Client: I have a nanobody and a target, the secretion system C-terminal sorting domain-containing protein from the Chryseobacterium group, possibly just one domain of it. Residues are numbered straight along each chain, not by an antibody scheme.
Target sequence: MAVSDVNKVSFKYYPNPVKDILTLSSSEKVNSISIYNVAGQLIKSNKDANTIDMSTLSTGIYLIKTNIGSEIQTFKVIKK
Starting nanobody: EVQLVESGGGLVQAGGSLRLSCVASGITDPLIFLAWYRQPPGNERDWVATIIDDYTFYADSVKGRFTVSRDNAKNTLYLQMNSLEPEDTATYYCWDLERNIWGQGTLVTVSS

Predicted complex (target, then binder):
């Protein structure tokens, strides 16, 4: 099971592993979701949405940065 | 504010080994997403290795020769470099991917 780390603002993300769509769930507004590869390169981002489409990405581990409320949260997901 | 300081660089003969250290200070939360980059003279920074929790990832050019690890008690990231080649000559940087903070670098020169 992938590590779920909630540092400051409580939120959940699913599914993990993810095949197509990654969804964030929080009582605070999700302002953005950004996907980085393991080399730290930005792959994809969105604004004002709690989902992001990962269907075109290769299998592997990705770093997700998300702005929720006024906080930036970071976690890893496994893309299958 | 997190600060990263690399050390352990120097001059080494081809085929030799070095271990680089990156010491973090100013830590308020665990450092989970850490990487090594290098900048060869006159070139852009190239990715070397990343450690995320217990998972490690390597650029093809260093796989099997370099090992990234960390010691959480010392807040230190390591890069063990074996079988060094002249093309490994570069300034090596550690990078906190989460906070987008870079160290100032340590120079590694590999002579033939």
């Amino acid at each position: 099971m992938a590590v779920s780390d909630v540092n400051k603002v409580s939120f959940k993300y699913y599914p993990n592993p993810v095949k197509d769509i990654l969804t964030l769930s929080s009582s605070e507004k999700v302002n953005s979701i950004s996907i980085y590869n393991v080399a730290g390169q930005l792959i994809k981002s969105n604004k004002d949405a709690n989902t992001i489409d990962m269907s075109t990405l290769s299998t592997g581990i990705y770093l997700i940065k998300t702005n929720i409320g006024s906080e930036i949260q970071t976690f890893k997901v496994i893309k299958k | 504010e997190v600060q990263l300081v690399e050390s352990g660089g120097g001059l080494v003969q081809a085929g030799g080994s070095l271990r680089l250290s990156c010491v973090a200070s100013g830590i308020t939360d665990p450092l989970i997403f850490l990487a090594w980059y290098r900048q060869p003279p006159g070139n852009e920074r190239d990715w070397v290795a990343t450690i995320i929790d217990d998972y490690t990832f390597y650029a093809d050019s260093v796989k099997g020769r370099f090992t990234v690890s960390r010691d959480n008690a010392k807040n230190t990231l390591y890069l063990q470099m074996n079988s060094l080649e002249p093309e490994d000559t570069a300034t090596y940087y550690c990078w906190d991917l989460e906070r987008n903070i870079w160290g100032q670098g340590t120079l590694v020169t590999v002579s033939s």
How does the starting design sit?

Consultant: It covers a patch of target strands plus the loop Val38-Ala39-Gly40. In CDR1, Phe33 lies against the target's Leu63, Thr74 and Phe75. In CDR2, Thr50 hydrogen-bonds through its side chain to the backbone of Val38, Asp53 forms a salt bridge with Lys76, Tyr55 covers Ile61 and Lys76, and Phe57 covers Val38 and Ile61. In CDR3, Trp95 rests on Gly40, Leu97 on Leu63 and Glu98 on Thr74, while the backbones of 97 and 98 hydrogen-bond to Lys65. Framework residues Tyr37 and Trp47 hold the loop. All of this, structures and rankings alike, comes from computer models and is not laboratory evidence of binding.

Client: The first candidate combines Phe33Lys, Leu97Tyr and Arg99Tyr. Phe33 and Leu97 both touch Leu63; Arg99 has no steady contact. What happens?

Consultant: It ranks far worse, so the start remains the running best. The model no longer settles on a binding pose, leaving no new contacts to read. A likely contributor is Lys33, which puts a charge where a greasy ring met Leu63 and Phe75.

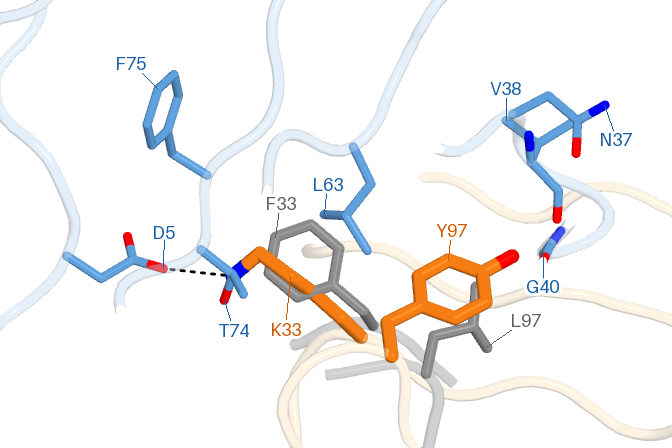
Close-up of Phe33Lys and Leu97Tyr, old side chains gray and new ones orange, near the target's Leu63, Thr74 and Phe75 in blue. Only one of the repeated predictions is pictured each time, with dashes for its possible hydrogen bonds; the description keeps to bonds found in a majority of the models.

Client: Now Phe33Tyr with Tyr55Phe, a hydroxyl added at one site and removed at the other. Tyr55 sits on Ile61 and Lys76.

Consultant: This is a poorer predicted binder, and the start stays in place. Tyr33 keeps only Leu63, losing Thr74 and Phe75, while Phe55 holds both of its partners. The thinner contact at 33 may explain the drop, though the pair can't be separated.

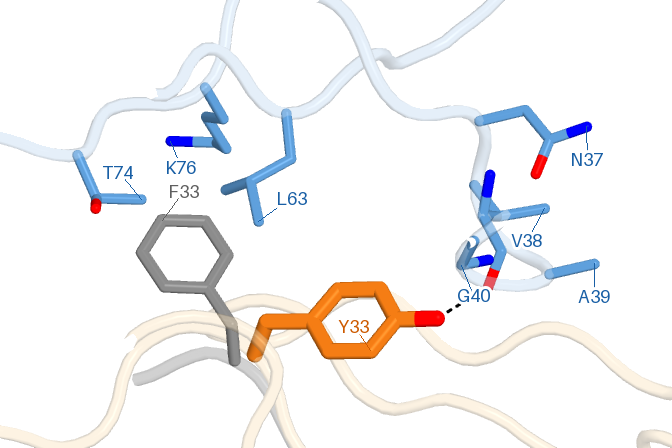
Close-up of Phe33Tyr near the target's Leu63, Thr74 and Lys76.

Client: Next, Phe57Tyr, Trp95Pro and Leu97Ser together. The old residues cover Val38 and Ile61, Gly40, and Leu63 respectively.

Consultant: Predicted affinity decreases, and the running best is unchanged. The binder shifts on the target. Tyr57 keeps its partners, but Pro95 has no steady contact and Ser97 only grazes Gly40. Glu98 gains a salt bridge with Lys65 but gives up its backbone bond there and its hold on Thr74, which Phe33 also loses. The probable reason is that two large hydrophobic side chains in CDR3 became small ones.

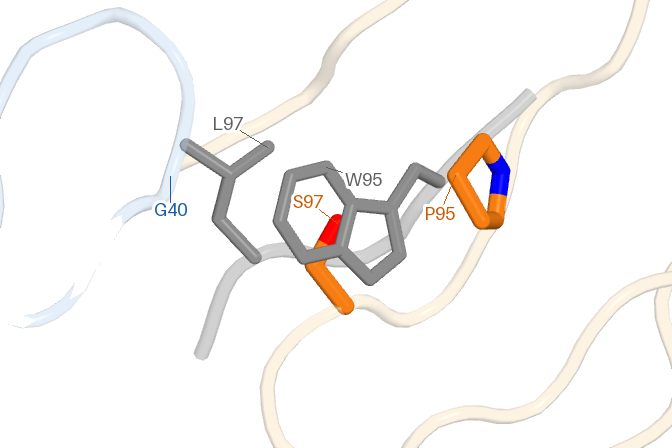
Close-up of Leu97Ser and Trp95Pro near the target's Gly40, with the old binder laid onto the new pose.

Client: And Ile32Leu, Phe57Tyr and Glu98Asp? Ile32 touches nothing steadily; Glu98 has its backbone bond to Lys65 and leans on Thr74.

Consultant: The candidate ranks worse, so the start holds. Leu32 remains without a steady contact, Tyr57 keeps Val38 but not Ile61, and Asp98 trades the Lys65 bond for a hydrogen bond to Thr74. Losing the Lys65 anchor could be part of the cost.

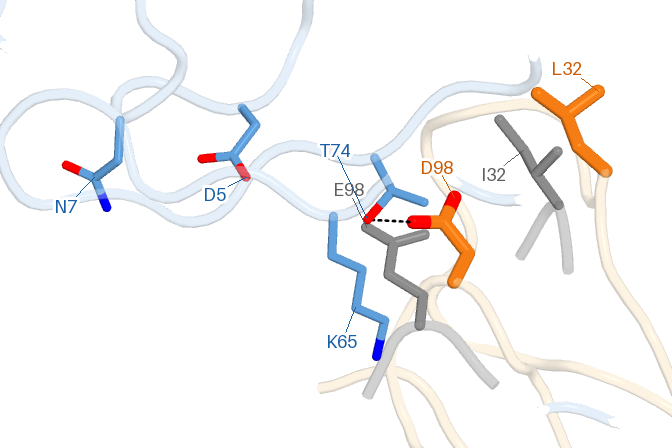
Close-up of Glu98Asp and Ile32Leu near the target's Lys65 and Thr74.

Client: Phe33Tyr comes back, this time with Leu97Phe. Leu97 starts with Leu63 and the backbone bond to Lys65.

Consultant: Here predicted affinity increases. Both swaps carry forward in a new running best. Phe97 keeps the backbone bond and now reaches Tyr36, Gly40, Leu63, Lys65 and Thr74; Tyr33 keeps all three of the old Phe33 contacts. The larger aromatic side chain at 97 plausibly helps by covering more of the target, but the two swaps arrived together.

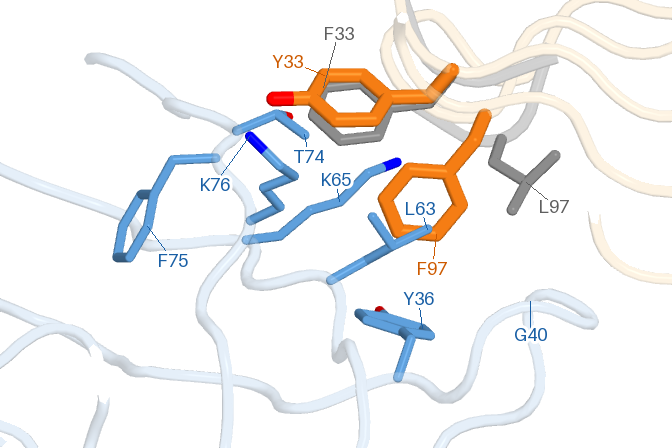
Close-up of Leu97Phe and Phe33Tyr near the target's Tyr36, Leu63, Lys65 and Thr74.

Client: From that design, Tyr33Leu and Phe97Tyr. So the aromatic ring leaves 33, and 97 gains a hydroxyl.

Consultant: It ranks far worse, and the running best stays. No dependable pose emerges. One possible reason is that Tyr97 brings a polar group to a site where Phe97 lay against Leu63.

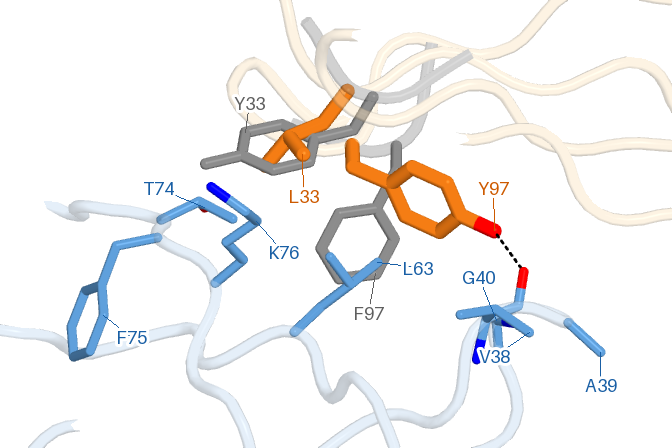
Close-up of Phe97Tyr and Tyr33Leu near the target's Gly40, Leu63, Thr74 and Phe75.

Client: What about Ile52Pro, Phe57Thr and Phe97Leu? Ile52 rests on Leu63, Phe57 on Val38 and Ile61, and Phe97 on its broad patch.

Consultant: A much poorer predicted binder; nothing carries forward. The model can't place it with confidence. All three swaps reduce hydrophobic bulk, and proline also stiffens the chain, so either effect may contribute.

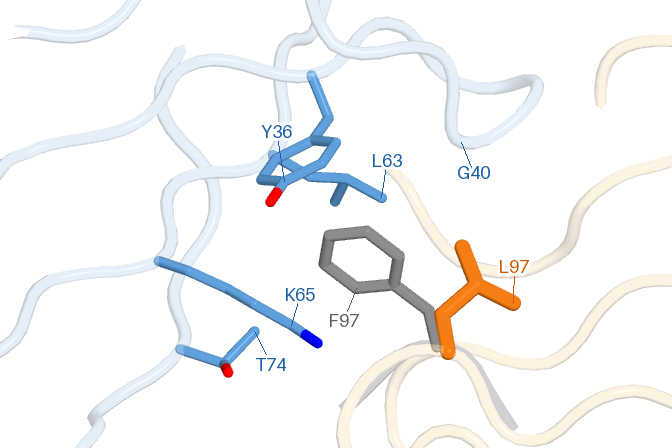
Close-up of Phe97Leu near the target's Tyr36, Leu63 and Lys65, with the variant laid onto the earlier design's pose.

Client: Then Asp53Ser, Trp95Val and Phe97Trp. That touches the Lys76 salt bridge, the Gly40 contact and the Phe97 patch.

Consultant: Predicted affinity decreases sharply, and the running best stands. Again the pose is unreliable. Serine can't replace aspartate's charge opposite Lys76, and tryptophan may be too bulky for the space Phe97 fills.

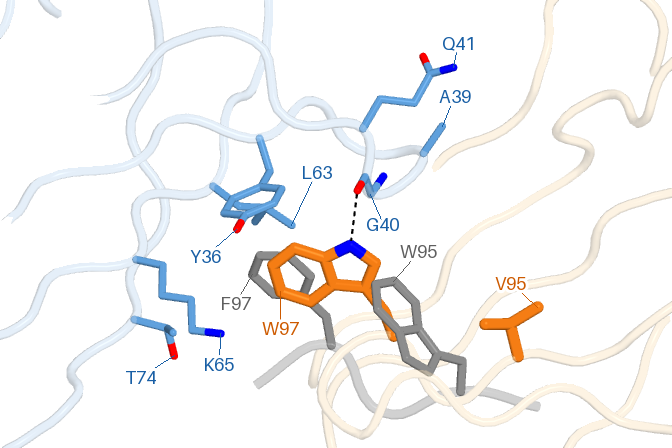
Close-up of Phe97Trp and Trp95Val near the target's Tyr36, Gly40, Leu63 and Lys65.

Client: Asp29Glu, Ile52Leu and Phe97Pro? Asp29 has no steady contact; the other two both meet Leu63.

Consultant: This one falls far down the ranking, leaving the running best as it was. The predicted placement is lost. Pro97 is the likeliest culprit, since proline lacks both the aromatic ring and the backbone NH of phenylalanine.

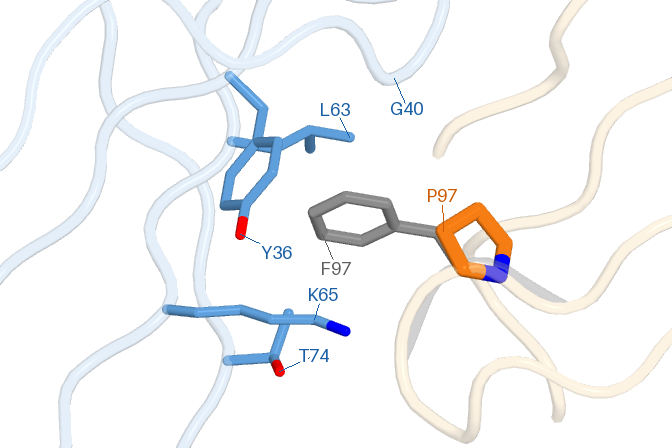
Close-up of Phe97Pro near the target's Leu63, Lys65 and Thr74, with the variant laid onto the earlier design's pose.

Client: Tyr55Gly with Phe57Val, both in CDR2. Tyr55 covers Ile61 and Lys76; Phe57 covers Val38 and Ile61.

Consultant: The pair ranks far worse, and neither swap is kept. Gly55 has no steady contact and Val57 just brushes Ile61. Elsewhere, Thr50 stops packing against Val38 and Phe97 leaves Gly40. Removing two aromatic rings probably strips cover from Ile61.

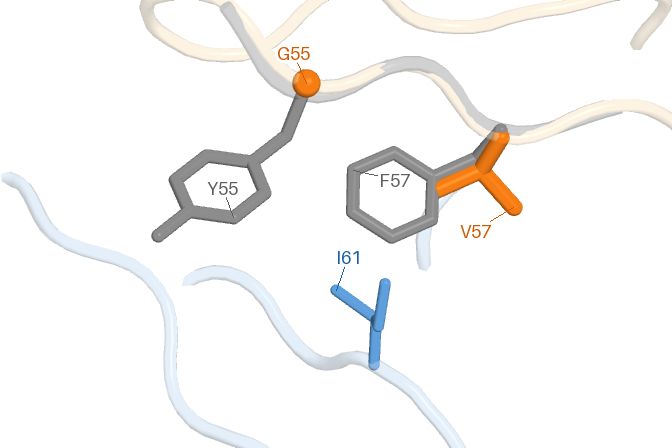
Close-up of Phe57Val and Tyr55Gly near the target's Ile61, with the old binder laid onto the new pose.

Client: Three threonines, then: Tyr33Thr, Tyr55Thr and Phe57Thr, replacing the aromatics on Leu63, Thr74 and Phe75, on Ile61 and Lys76, and on Val38 and Ile61.

Consultant: A far poorer predicted binder, so the running best is untouched. Thr33 keeps only Leu63. Thr55 holds Ile61 and hydrogen-bonds to Lys76, but Thr57 hardly reaches Val38. Thr50 and Phe97 also lose contacts, with Val38 and Thr74 respectively. Threonine is probably too small to replace this much aromatic surface.

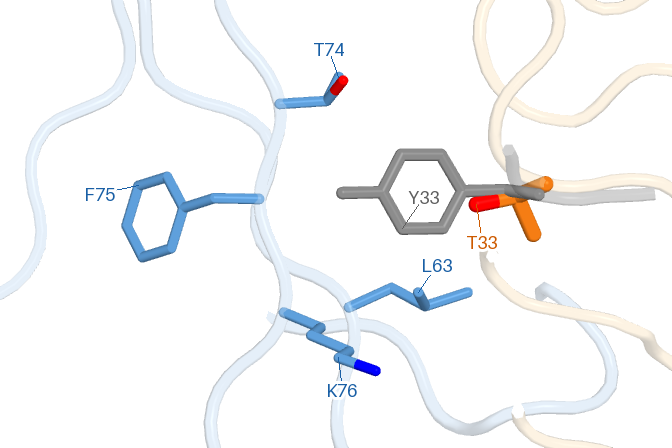
Close-up of Tyr33Thr near the target's Leu63, Thr74 and Phe75.

Client: Asp53Ile, Phe97Asn and Glu98Tyr? These replace the Lys76 salt bridge, the Phe97 patch and the residue on Thr74.

Consultant: Predicted affinity drops by a large margin, and the running best remains. No trustworthy pose survives. Asn97 is a plausible cause, being polar and smaller where a hydrophobic ring was in place.

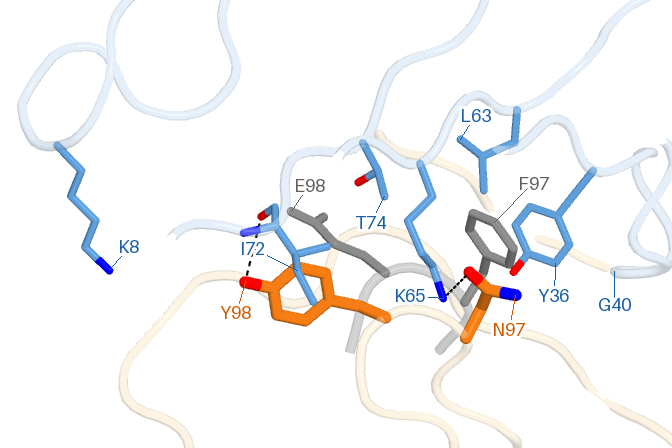
Close-up of Phe97Asn and Glu98Tyr near the target's Tyr36, Leu63, Lys65 and Thr74.

Client: Tyr33Leu returns, now with Ile52Tyr. Both old residues touch Leu63.

Consultant: That ranks far worse, with no change to the running best. The model loses the pose. Tyrosine at 52 may simply be too large beside Leu63.

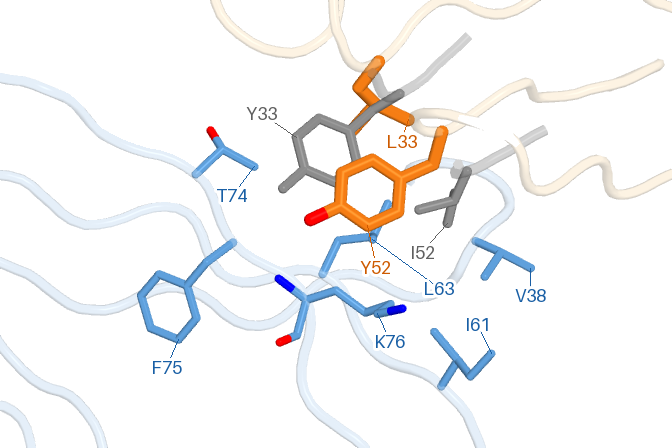
Close-up of Ile52Tyr and Tyr33Leu near the target's Ile61, Leu63, Thr74 and Phe75.

Client: Tyr55Asp, Phe97Leu and Glu98Leu: a charge near Lys76, a smaller residue at 97, and a charge removed at 98.

Consultant: It ranks worse, though it keeps a readable pose; the running best holds. Asp55 makes a salt bridge with Lys76 but loses Ile61. Leu97 keeps Tyr36, Leu63 and the Lys65 backbone bond, without Gly40 or Thr74. Leu98 retains its backbone bond and Thr74 and adds Gln73, while Ile52 gains Lys76. The new contacts may not repay the lost aromatic cover.

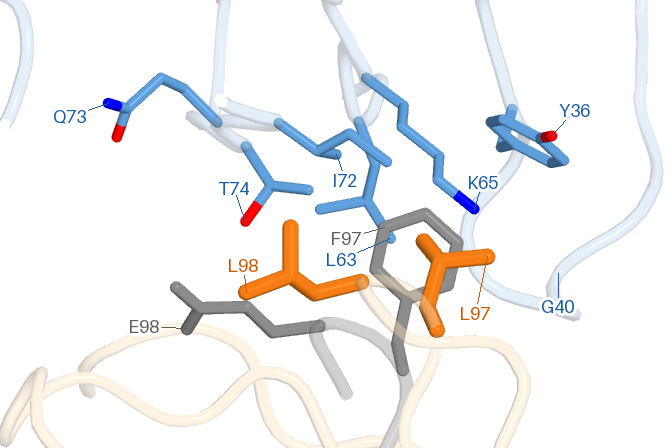
Close-up of Phe97Leu and Glu98Leu near the target's Tyr36, Leu63, Gln73 and Thr74.

Client: Asp29Glu again, with Tyr33Thr and Thr50Leu. Thr50 is the residue bonded to Val38's backbone.

Consultant: A much poorer predicted binder, and none of it carries forward. There is no settled pose to examine. Leucine's side chain can't make Thr50's hydrogen bond, which probably matters here.

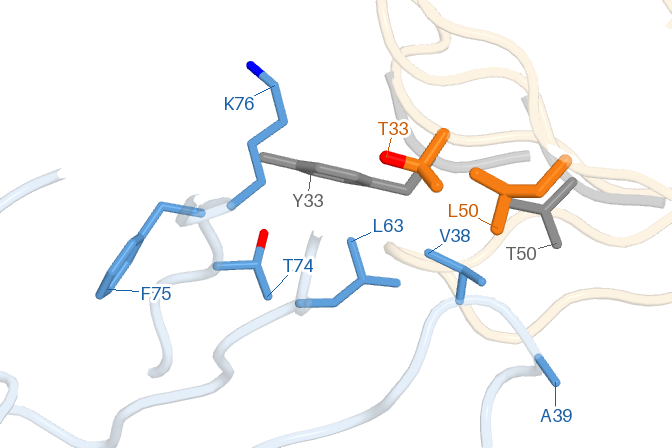
Close-up of Tyr33Thr and Thr50Leu near the target's Val38, Leu63, Thr74 and Phe75.

Client: Asp29Glu once more, with Ile52Val and Asp53Tyr. The last gives up the salt bridge with Lys76.

Consultant: Predicted affinity increases, and all three swaps join the running best. Glu29 still has no steady contact, Val52 stays on Leu63, and Tyr53 lies against Lys76. Perhaps tyrosine's broad surface makes up for the lost charge pair, but the gain belongs to the set.

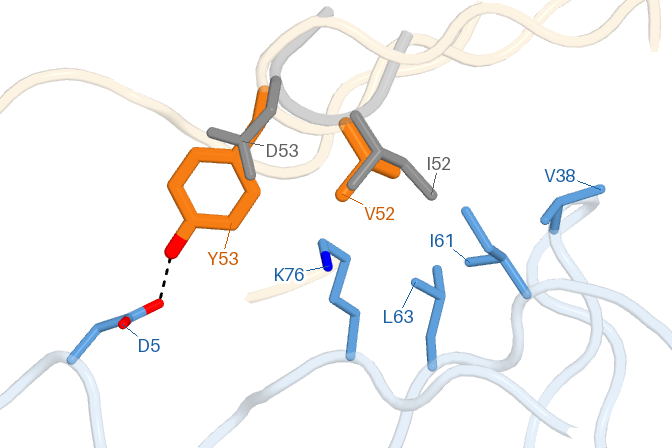
Close-up of Ile52Val and Asp53Tyr near the target's Leu63 and Lys76.

Client: On top of that, Ile32Gln, Tyr33Ile and Glu98Lys. Residue 32 has no steady contact, Tyr33 covers Leu63, Thr74 and Phe75, and Glu98 sits by Lys65 and Thr74.

Consultant: This is a better predicted binder, so all three are carried forward. Gln32 still touches nothing steadily, and Ile33 keeps only Leu63. Lys98 retains the backbone bond and Thr74, adding Ile72. Phe97 gains Ile64 but loses Gly40, and Thr50 keeps its hydrogen bond but not its packing on Val38. These mixed contacts don't clearly explain the improvement.

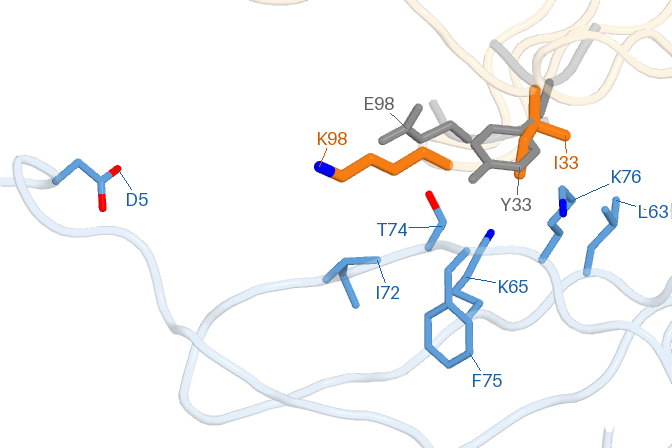
Close-up of Tyr33Ile and Glu98Lys near the target's Leu63, Lys65, Ile72 and Thr74.

Client: Thr50Val, Tyr55Arg and Phe97Thr? They alter the Val38 hydrogen bond, the cover on Ile61 and Lys76, and the Phe97 patch, which now includes Ile64.

Consultant: The candidate ranks far worse, and the running best stands. Its pose can't be relied on. Arg55 brings positive charge towards Lys76, and Thr97 is much smaller than phenylalanine; both could hurt.

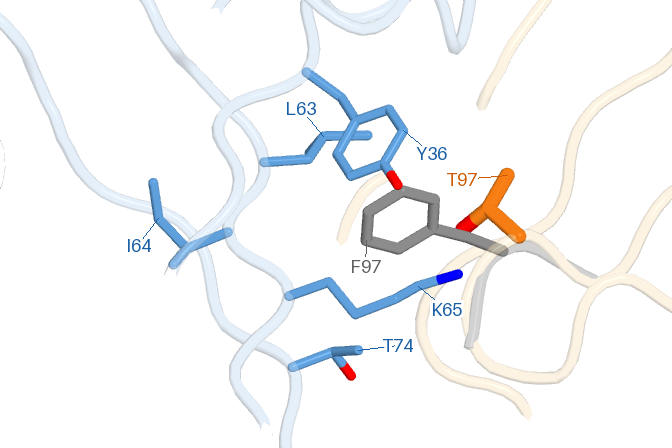
Close-up of Phe97Thr near the target's Tyr36, Leu63, Ile64 and Lys65, with the variant laid onto the earlier design's pose.

Client: And Ile33Ser with Phe57Tyr? Ile33 rests on Leu63, Phe57 on Val38 and Ile61.

Consultant: Predicted affinity decreases greatly, so neither is kept. Ser33 has no steady contact, Tyr57 keeps both partners, and Tyr55 loses Ile61. A small polar serine probably can't replace isoleucine against Leu63.

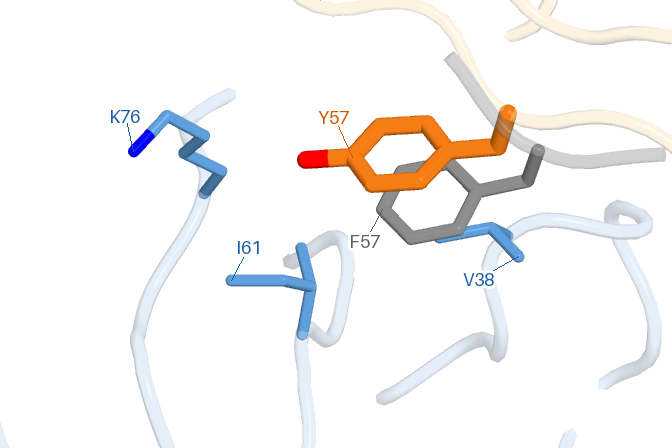
Close-up of Phe57Tyr near the target's Val38, Ile61 and Lys76.

Client: Which design finishes on top?

Consultant: The one with Ile32Gln, Tyr33Ile and Glu98Lys added. Relative to the start it carries Asp29Glu, Ile32Gln, Phe33Ile, Ile52Val, Asp53Tyr, Leu97Phe and Glu98Lys. It ranks far better than the start, with a confidently predicted interface.
Final design: EVQLVESGGGLVQAGGSLRLSCVASGITEPLQILAWYRQPPGNERDWVATIVYDYTFYADSVKGRFTVSRDNAKNTLYLQMNSLEPEDTATYYCWDFKRNIWGQGTLVTVSS

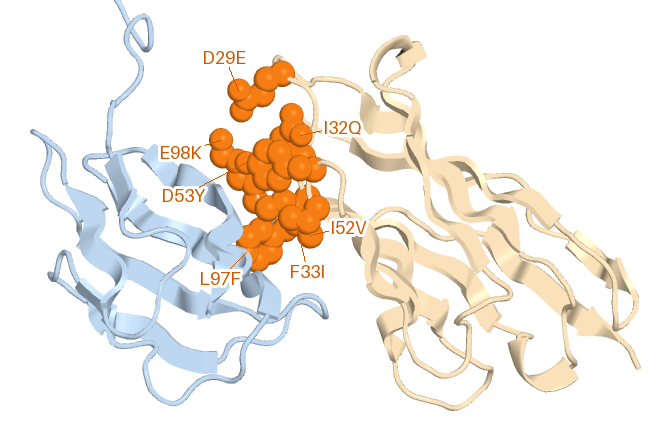
The whole final complex, target pale blue and binder pale orange, with the side chains that differ from the start as orange spheres.

Client: So what does this target want from a binder?

Consultant: The predictions favor a hydrophobic centre with hydrogen bonds at its edges. No swap was tried alone, so each lesson is tentative. At 97, phenylalanine looks best: leucine served the start, but every candidate bringing in another residue there ranked worse. At 33, phenylalanine, tyrosine and isoleucine all appear in running bests, while lysine, serine and threonine fared badly. So did leucine, which means greasiness alone isn't the whole rule.

In CDR2, keep Thr50 for its bond to Val38's backbone, a compact isoleucine or valine at 52, and the aromatics Tyr55 and Phe57 over Ile61. Candidates with glycine, threonine or a charge at 55, or with valine, threonine or even tyrosine at 57, all ranked worse. Position 53 accepts aspartate or tyrosine beside Lys76; serine and isoleucine came with lost poses.

In CDR3, keep Trp95 on Gly40. Position 98 tolerates glutamate or lysine while its backbone holds Lys65. Tyr37 and Trp47 were never varied, so their support of the loop is worth preserving but untested. Above all, avoid shrinking several of these hydrophobic contacts at once, and avoid proline at 52, 95 or 97.